Mutating a nanobody against a DUF448 protein

The target is a DUF448 domain-containing protein from Actinomycetota, possibly a single domain of it: MAKTKSPAQRTCIGCREVKPKKHLIRIVRTPERDIIVDPTGKANGRGAYVCPSRACLTAATKSGRLAKALDTEIAKETLERIIDDVQVLLGDKGTK

The starting binder is a nanobody (VHH) of 112 residues: EVQLVESGGGLVQAGGSLRLSCVASGITDDIDYMAWYRQPPGNERDWVATIWHEWTNYADSVKGRFTVSRDNAKNTLYLQMNSLEPEDTATYYCWDIIRKIWGQGTLVTVSS

The predicted pose of the binder on its target:
Amino acid sequence: MAKTKSPAQRTCIGCREVKPKKHLIRIVRTPERDIIVDPTGKANGRGAYVCPSRACLTAATKSGRLAKALDTEIAKETLERIIDDVQVLLGDKGTK
Amino acid sequence: EVQLVESGGGLVQAGGSLRLSCVASGITDDIDYMAWYRQPPGNERDWVATIWHEWTNYADSVKGRFTVSRDNAKNTLYLQMNSLEPEDTATYYCWDIIRKIWGQGTLVTVSS
């Protein structure tokens, strides 16, 4: 028998690959209908997962995949804020 | 209470190498989500490198020269700095991304 449980896995909505949940960044639609980046994974709501890379984040936001995963329309300004929030979280930002 | 303490800074000649350490104390979980920043004298704090579990990323200015790594058994984050240049002179800080805690900093001075 394996010595440890298999890690929880989720599909990245950018590259569509299955990866351990802890390797991914969670984006959540809260019960208040806010859409936020949830790095701890503890926020209530419906979640979508994306690799910590600009390529995957771009793919997730360009094709409407995030809106489908969260079952809600997402304004362009909100998508841009989510991209910025992820970049700040990861340090991959051109202005700081 | 979680605290981050950097060490390993010092004076080094251009072309040299240093390894910085950041020891996390007061942690019950692993240190999987960490970053290094640096503040050159008289300038703003700039991002250097991030480790997000197994994923790593680097500022363009340090790619290929710096490597971030982690030893969770020692609750220690490392920054291996090779081929150092005078422009790398700065106070280096570790940053816990999730807990939003800064370390105290360690000074690196690269002489020409």

Residues are numbered sequentially along each chain, with no antibody numbering scheme. The site on the target includes helical residues Lys22, His23, Leu89 and Leu90, strand residue Ile25, and loop residues Leu24, Pro39, Thr40, Pro52, Ser53, Gly91 and Asp92. The nanobody meets it with Tyr33 in CDR1, Trp47 in the framework, Thr50 and Trp52 through Trp55 in CDR2, and Ile97 and Ile98 in CDR3.

All structures here are computer models, and every effect on binding is predicted by scoring them, not measured. Each variant is made from, and compared with, the best design so far, called the working design.

The first variant, W55V in CDR2, ranks lower than the starting design. The binder's Trp55 lies against the target's Pro52, Ser53 and Leu90 and hydrogen bonds to the backbone of Pro52. Valine is much smaller and has no polar group on its side chain. The variant cannot be placed reliably on the target, so its contacts are unknown.

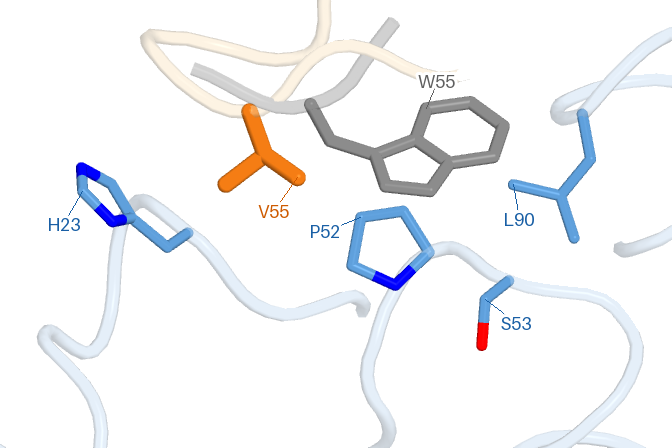
W55V beside the target's His23, Pro52, Ser53 and Leu90, with the old side chain in gray, the new one in orange and target residues in blue. The close-ups each come from a single predicted structure, whose polar contacts are dashed; a bond that most other predictions lack is treated as absent in the text.

I98F, in CDR3, is predicted to impair binding. The binder's Ile98 rests on the target's Pro39, a simple nonpolar contact. Phenylalanine is also hydrophobic, but it replaces a branched chain with a larger, flat ring. No trustworthy complex emerges, which suggests that shape matters here as well as hydrophobicity.

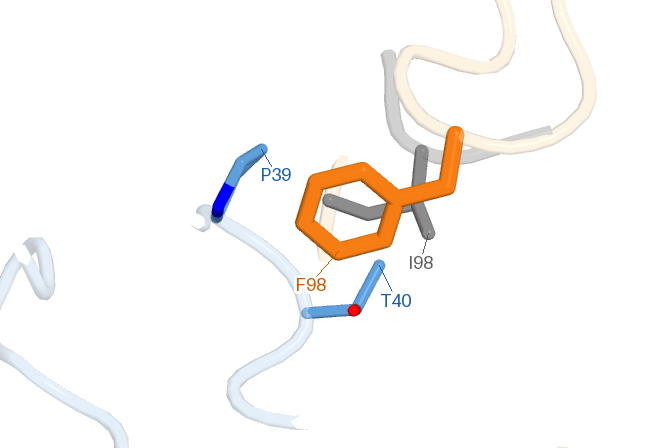
I98F with the target's Pro39 and Thr40.

W55H scores below the working design. Histidine keeps an aromatic ring and can donate a hydrogen bond, but it offers less surface than tryptophan to the target's Pro52, Ser53 and Leu90. The binding geometry becomes uncertain, so those two shared features do not appear to be enough.

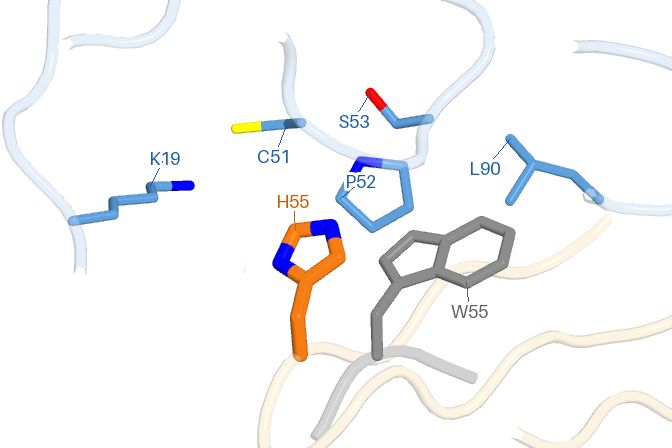
W55H near the target's Cys51, Pro52, Ser53 and Leu90.

With W55T, the variant ranks about level with the working design and is not carried forward. Of tryptophan's partners on the target, threonine keeps only Pro52, and it makes no hydrogen bond there. The nanobody shifts, however, and its Asn57 picks up a hydrogen bond to the Pro52 backbone, which may compensate. Threonine and valine are nearly the same shape, so side-chain size alone cannot explain the results at this position.

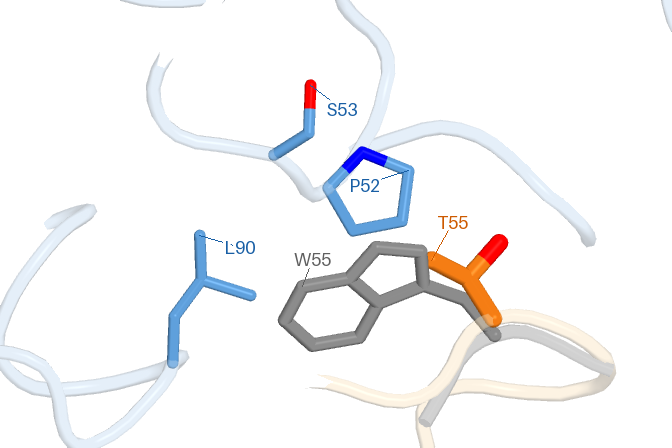
W55T with the target's Pro52, Ser53 and Leu90.

Y33Q, in CDR1, ranks far lower. The binder's Tyr33 hydrogen bonds to the backbone of the target's Lys22. Glutamine can form hydrogen bonds too, but its flexible chain is shorter than tyrosine, and the model finds no dependable fit. Tyrosine's rigid ring may be needed to hold a polar group in the right place.

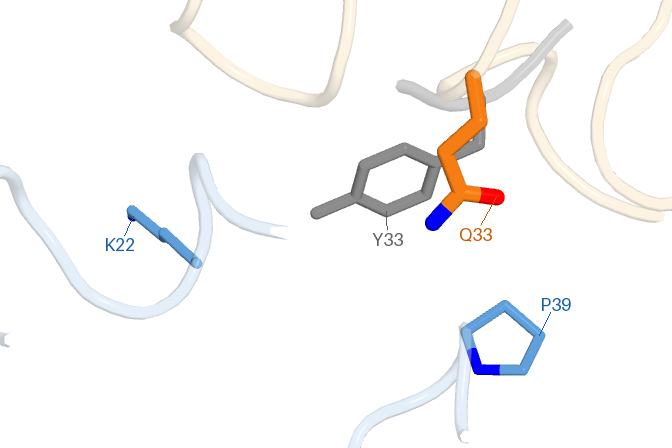
Y33Q with the target's Lys22 and Pro39.

W52E also scores far below the working design. The binder's Trp52, in CDR2, sits among the target's Ile25, Pro39, Pro52, Leu89 and Leu90, all nonpolar. Glutamate would cover less of this patch and bring a charge that is costly to remove from water. That mismatch probably explains why no credible complex is predicted.

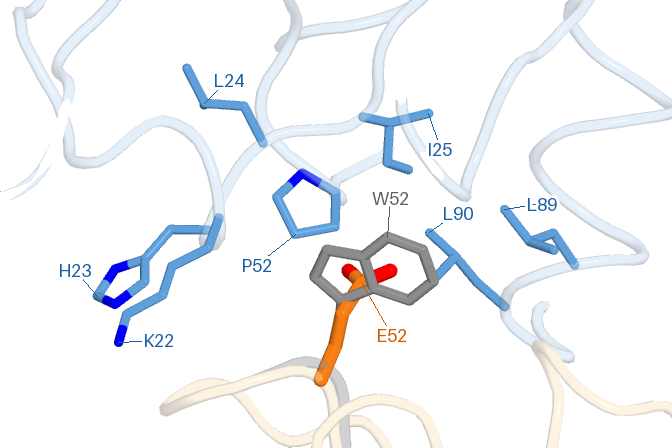
W52E, laid onto the earlier design's pose, among the target's Ile25, Pro52, Leu89 and Leu90.

N57W is predicted to impair binding severely. The binder's Asn57, in CDR2, only grazes the target's Asp92, so there is little direct contact to lose. Even so, the nanobody's placement becomes unreliable with tryptophan here. The old contact does not account for so large a drop, though the bulky ring may be hard to accommodate.

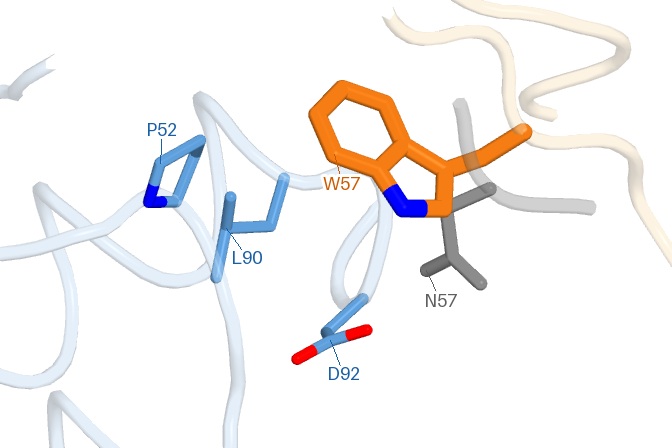
N57W near the target's Pro52, Leu90 and Asp92.

I98H ranks worse than the working design. It replaces isoleucine's hydrocarbon contact with the target's Pro39 by a polar ring, and leaves the binding arrangement unresolved. Since both a polar and a nonpolar ring fall short, this spot seems better suited to an aliphatic side chain.

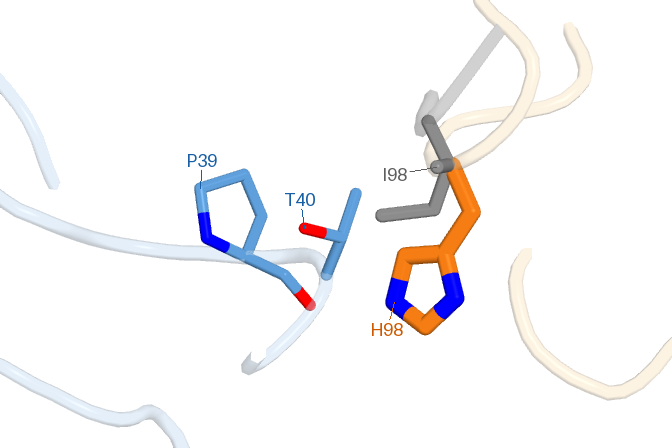
I98H beside the target's Pro39 and Thr40.

H53S, in CDR2, scores far above the starting design and becomes the working design. The binder's His53 touches and hydrogen bonds to both Lys22 and His23 of the target. Serine keeps both kinds of contact with His23 and lets go of Lys22, while the binder's Trp47 gains a hydrogen bond to the backbone of the target's Leu90. A smaller residue may let the rest of the nanobody settle better, outweighing what is lost locally.

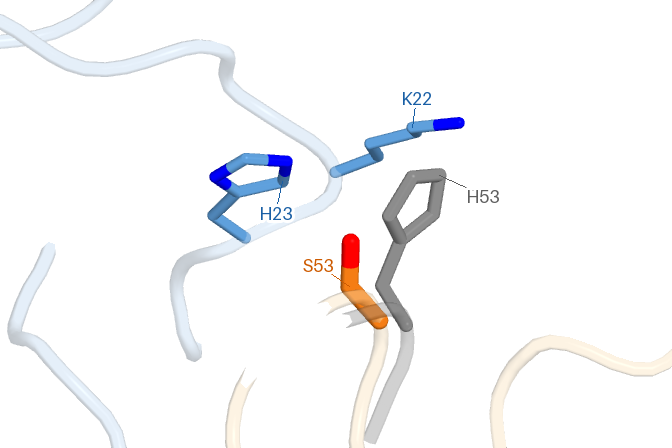
H53S with the target's Lys22 and His23.

S53G ranks lower than this new working design. Without a side chain, the binder's residue 53 loses its hydrogen bond and packing with the target's His23, and only brushes that residue and Lys22. Elsewhere, the binder's Tyr33 now leans on Lys22 and its Trp52 hydrogen bonds to the target's Leu24 backbone. These gains apparently do not make up for the missing side chain, and glycine may also loosen the loop.

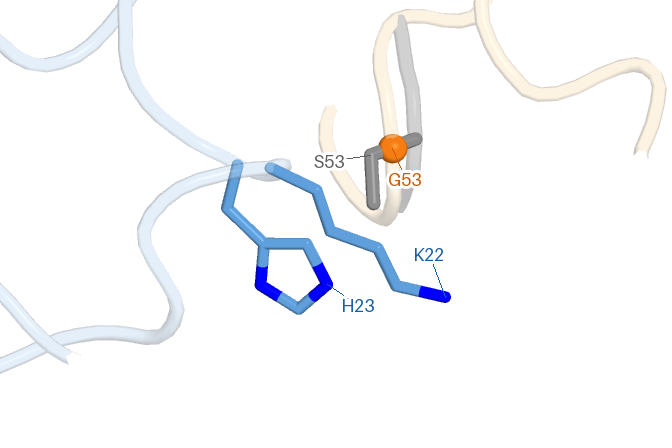
S53G next to the target's Lys22 and His23.

For T50I, in CDR2, the ranking is far worse. The binder's Thr50 both presses against the target's Leu90 and hydrogen bonds to its backbone. Isoleucine might seem a good partner for leucine, but it is larger than threonine and lacks the hydroxyl. The model cannot settle on a complex, and either difference could be responsible.

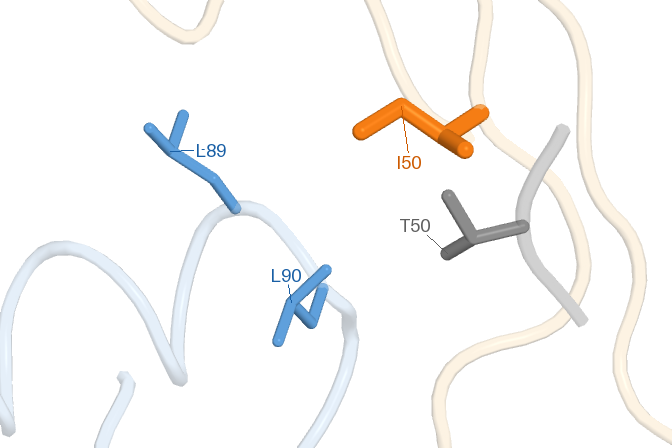
T50I with the target's Leu89 and Leu90.

Y33E scores far below the working design. A negative charge near the target's Lys22 might look attractive, but the binder's Tyr33 bonds to the lysine's backbone, not its charged tip. Glutamate is shorter and, when ionized, its side chain cannot donate a hydrogen bond. As with glutamine, no convincing docking results.

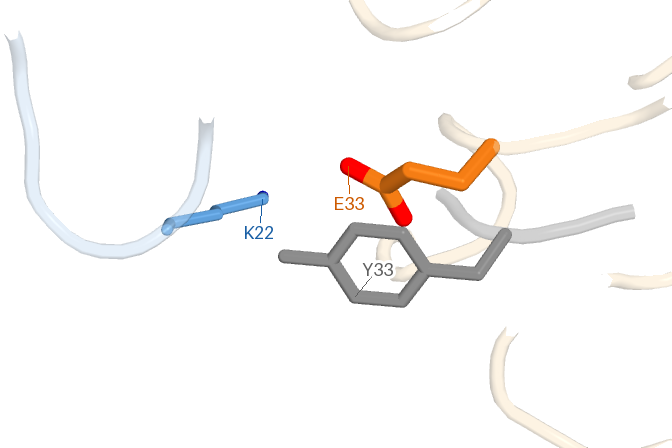
Y33E beside the target's Lys22.

Y33F ranks far lower as well. Phenylalanine keeps the ring and removes only the hydroxyl, yet the nanobody's position on the target is no longer well defined. This small chemical change points to the hydroxyl, and its hydrogen bond to the target's Lys22 backbone, as central to what tyrosine provides.

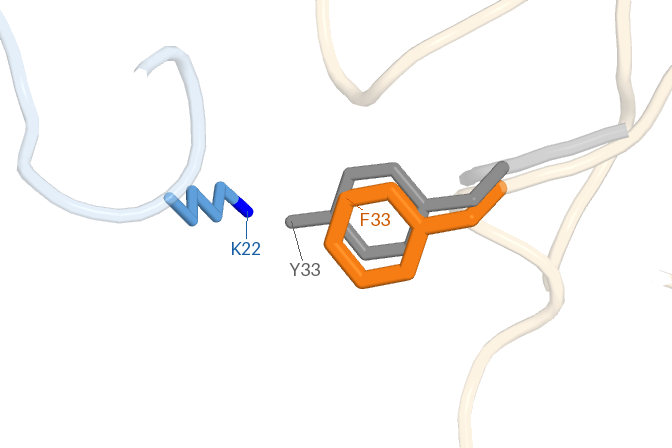
Y33F with the target's Lys22.

Y33L is predicted to impair binding greatly. Leucine has neither tyrosine's reach nor a polar group for the target's Lys22 backbone, and it too gives no reliable complex. Taken together, the four replacements suggest that this position needs the ring and the hydroxyl in combination.

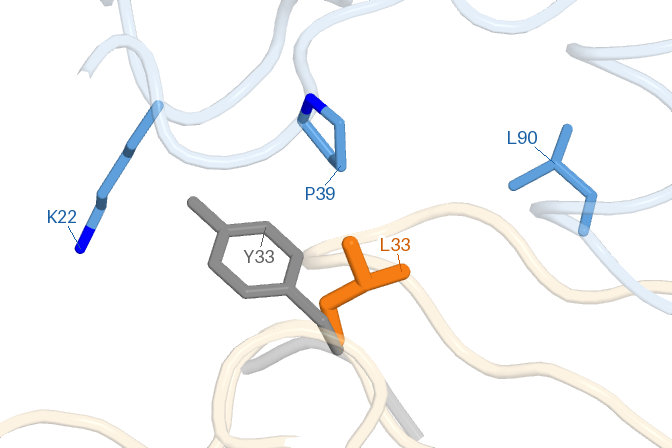
Y33L near the target's Lys22, Pro39 and Leu90.

S53N ranks far worse than the working design. The binder's Ser53 touches the target's His23 and hydrogen bonds to it. Asparagine could in principle do both, but its amide extends farther, and the predicted arrangement becomes doubtful. Crowding may contribute, though it cannot be the whole reason, because the larger histidine gives a well-defined complex in the starting design.

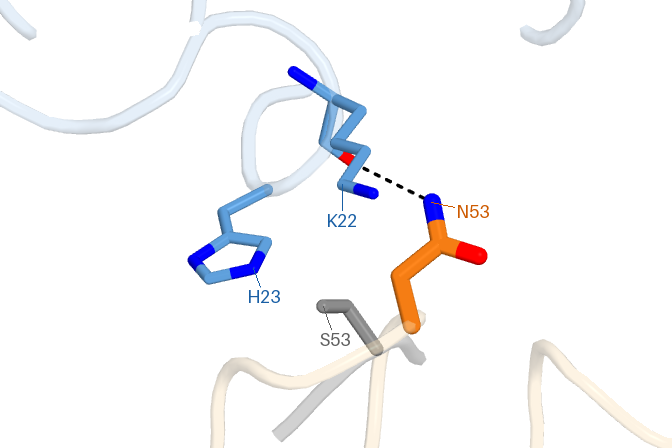
S53N with the target's Lys22 and His23.

W52L scores far lower. In the working design, the binder's Trp52 covers the target's Ile25, Pro52, Leu89 and Leu90. Leucine matches their nonpolar character, yet the model cannot place the variant with any assurance. The likely shortcoming is that leucine cannot span the patch as the broad indole ring does.

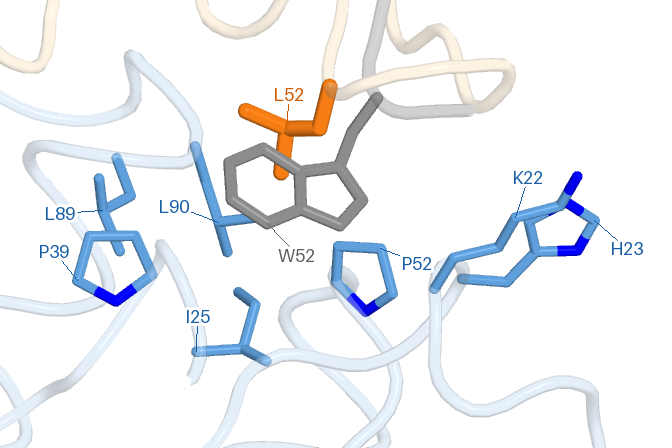
W52L among the target's Ile25, Pro39, Pro52, Leu89 and Leu90.

S53V is predicted to improve binding and becomes the working design. Valine gives up serine's hydrogen bond to the target's His23 but lies against both His23 and Lys22. The neighboring binder residue, Trp52, also gains packing with His23 and a hydrogen bond to its backbone. A hydrogen bond from position 53 is therefore dispensable in the model. A compact side chain that fills the space close to the backbone seems to matter more.

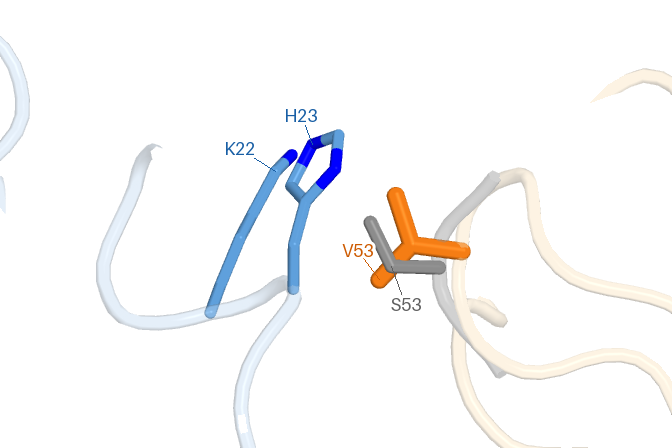
S53V with the target's Lys22 and His23.

N57Y ranks below the working design, in which the binder's Asn57 now hydrogen bonds to the target's Asp92. Tyrosine trades that for a hydrogen bond to the target's Pro52 backbone and packing against Pro52 and Leu90. The binder's Trp55 loses the target's Leu90 and picks up Cys51, while its Trp52 stops packing against His23. The new ring appears to make its contacts at its neighbors' expense, consistent with the poor showing of tryptophan here.

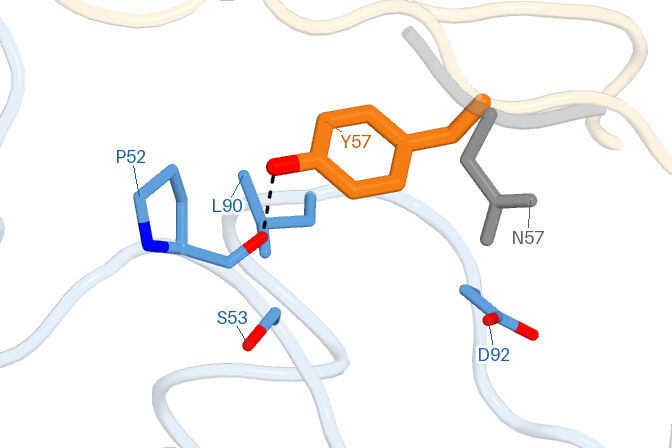
N57Y with the target's Pro52, Ser53, Leu90 and Asp92.

W52K ranks far lower than the working design. Here the binder's Trp52 hydrogen bonds to the backbone of the target's His23 and contacts His23, Ile25, Pro52, Leu89 and Leu90. Lysine is long but narrow, and ends in a charge poorly suited to this largely nonpolar surface. No dependable complex is found. Like glutamate and leucine, it probably cannot replace the indole's broad face.

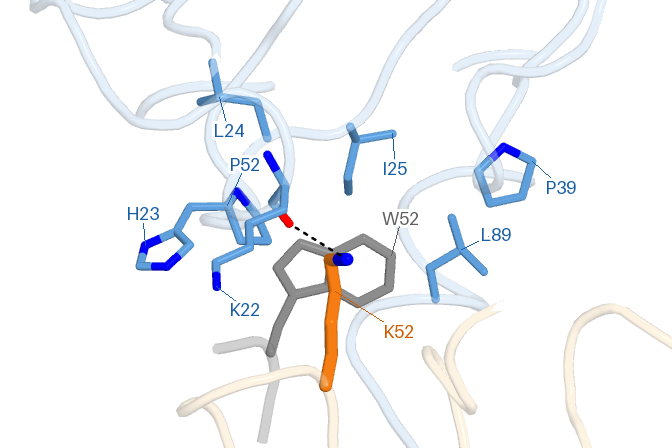
W52K among the target's His23, Ile25, Pro52 and Leu89.

The best design overall is the one produced by S53V: EVQLVESGGGLVQAGGSLRLSCVASGITDDIDYMAWYRQPPGNERDWVATIWVEWTNYADSVKGRFTVSRDNAKNTLYLQMNSLEPEDTATYYCWDIIRKIWGQGTLVTVSS

It ranks far higher than the starting design and differs from it only by H53V, reached by way of serine. Its interface is modelled with confidence and includes a salt bridge between the binder's Asp32 and the target's Lys22.

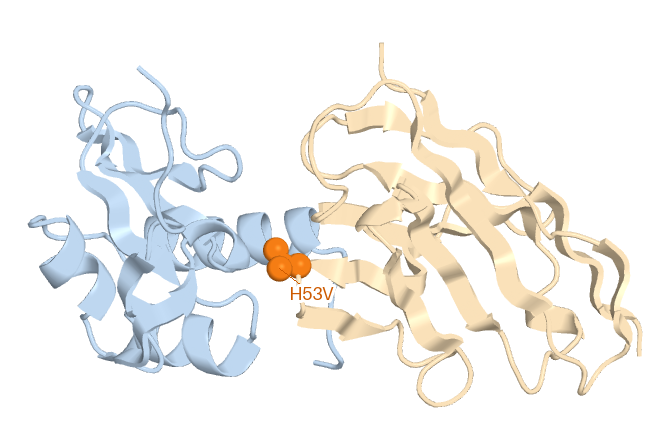
The final complex, with the target in pale blue, the binder in pale orange and the side chain that differs from the start as orange spheres.

Against this target, the predictions favor a broad aromatic surface on the nonpolar patch, with well-placed hydrogen bonds to the target's backbone around it. The binder's Trp52 supplies that surface over the target's Ile25, Pro52, Leu89 and Leu90. Tyr33 needs its ring and hydroxyl to reach the target's Lys22 backbone, and Thr50 offers a small polar side chain to the backbone of the target's Leu90. Binder position 53 does best with compact valine against the target's Lys22 and His23, followed by serine.

Around this core, the predictions favor isoleucine at binder position 98 against the target's Pro39, and asparagine at 57 beside the target's Asp92. Tryptophan suits binder position 55, although threonine scores about the same in the starting design, with a shifted pose. On the binder, the changes to avoid are charged or smaller residues at 52, loss of the tyrosine at 33, isoleucine at 50, glycine, asparagine or histidine at 53, valine or histidine at 55, and aromatic rings at 57 or 98.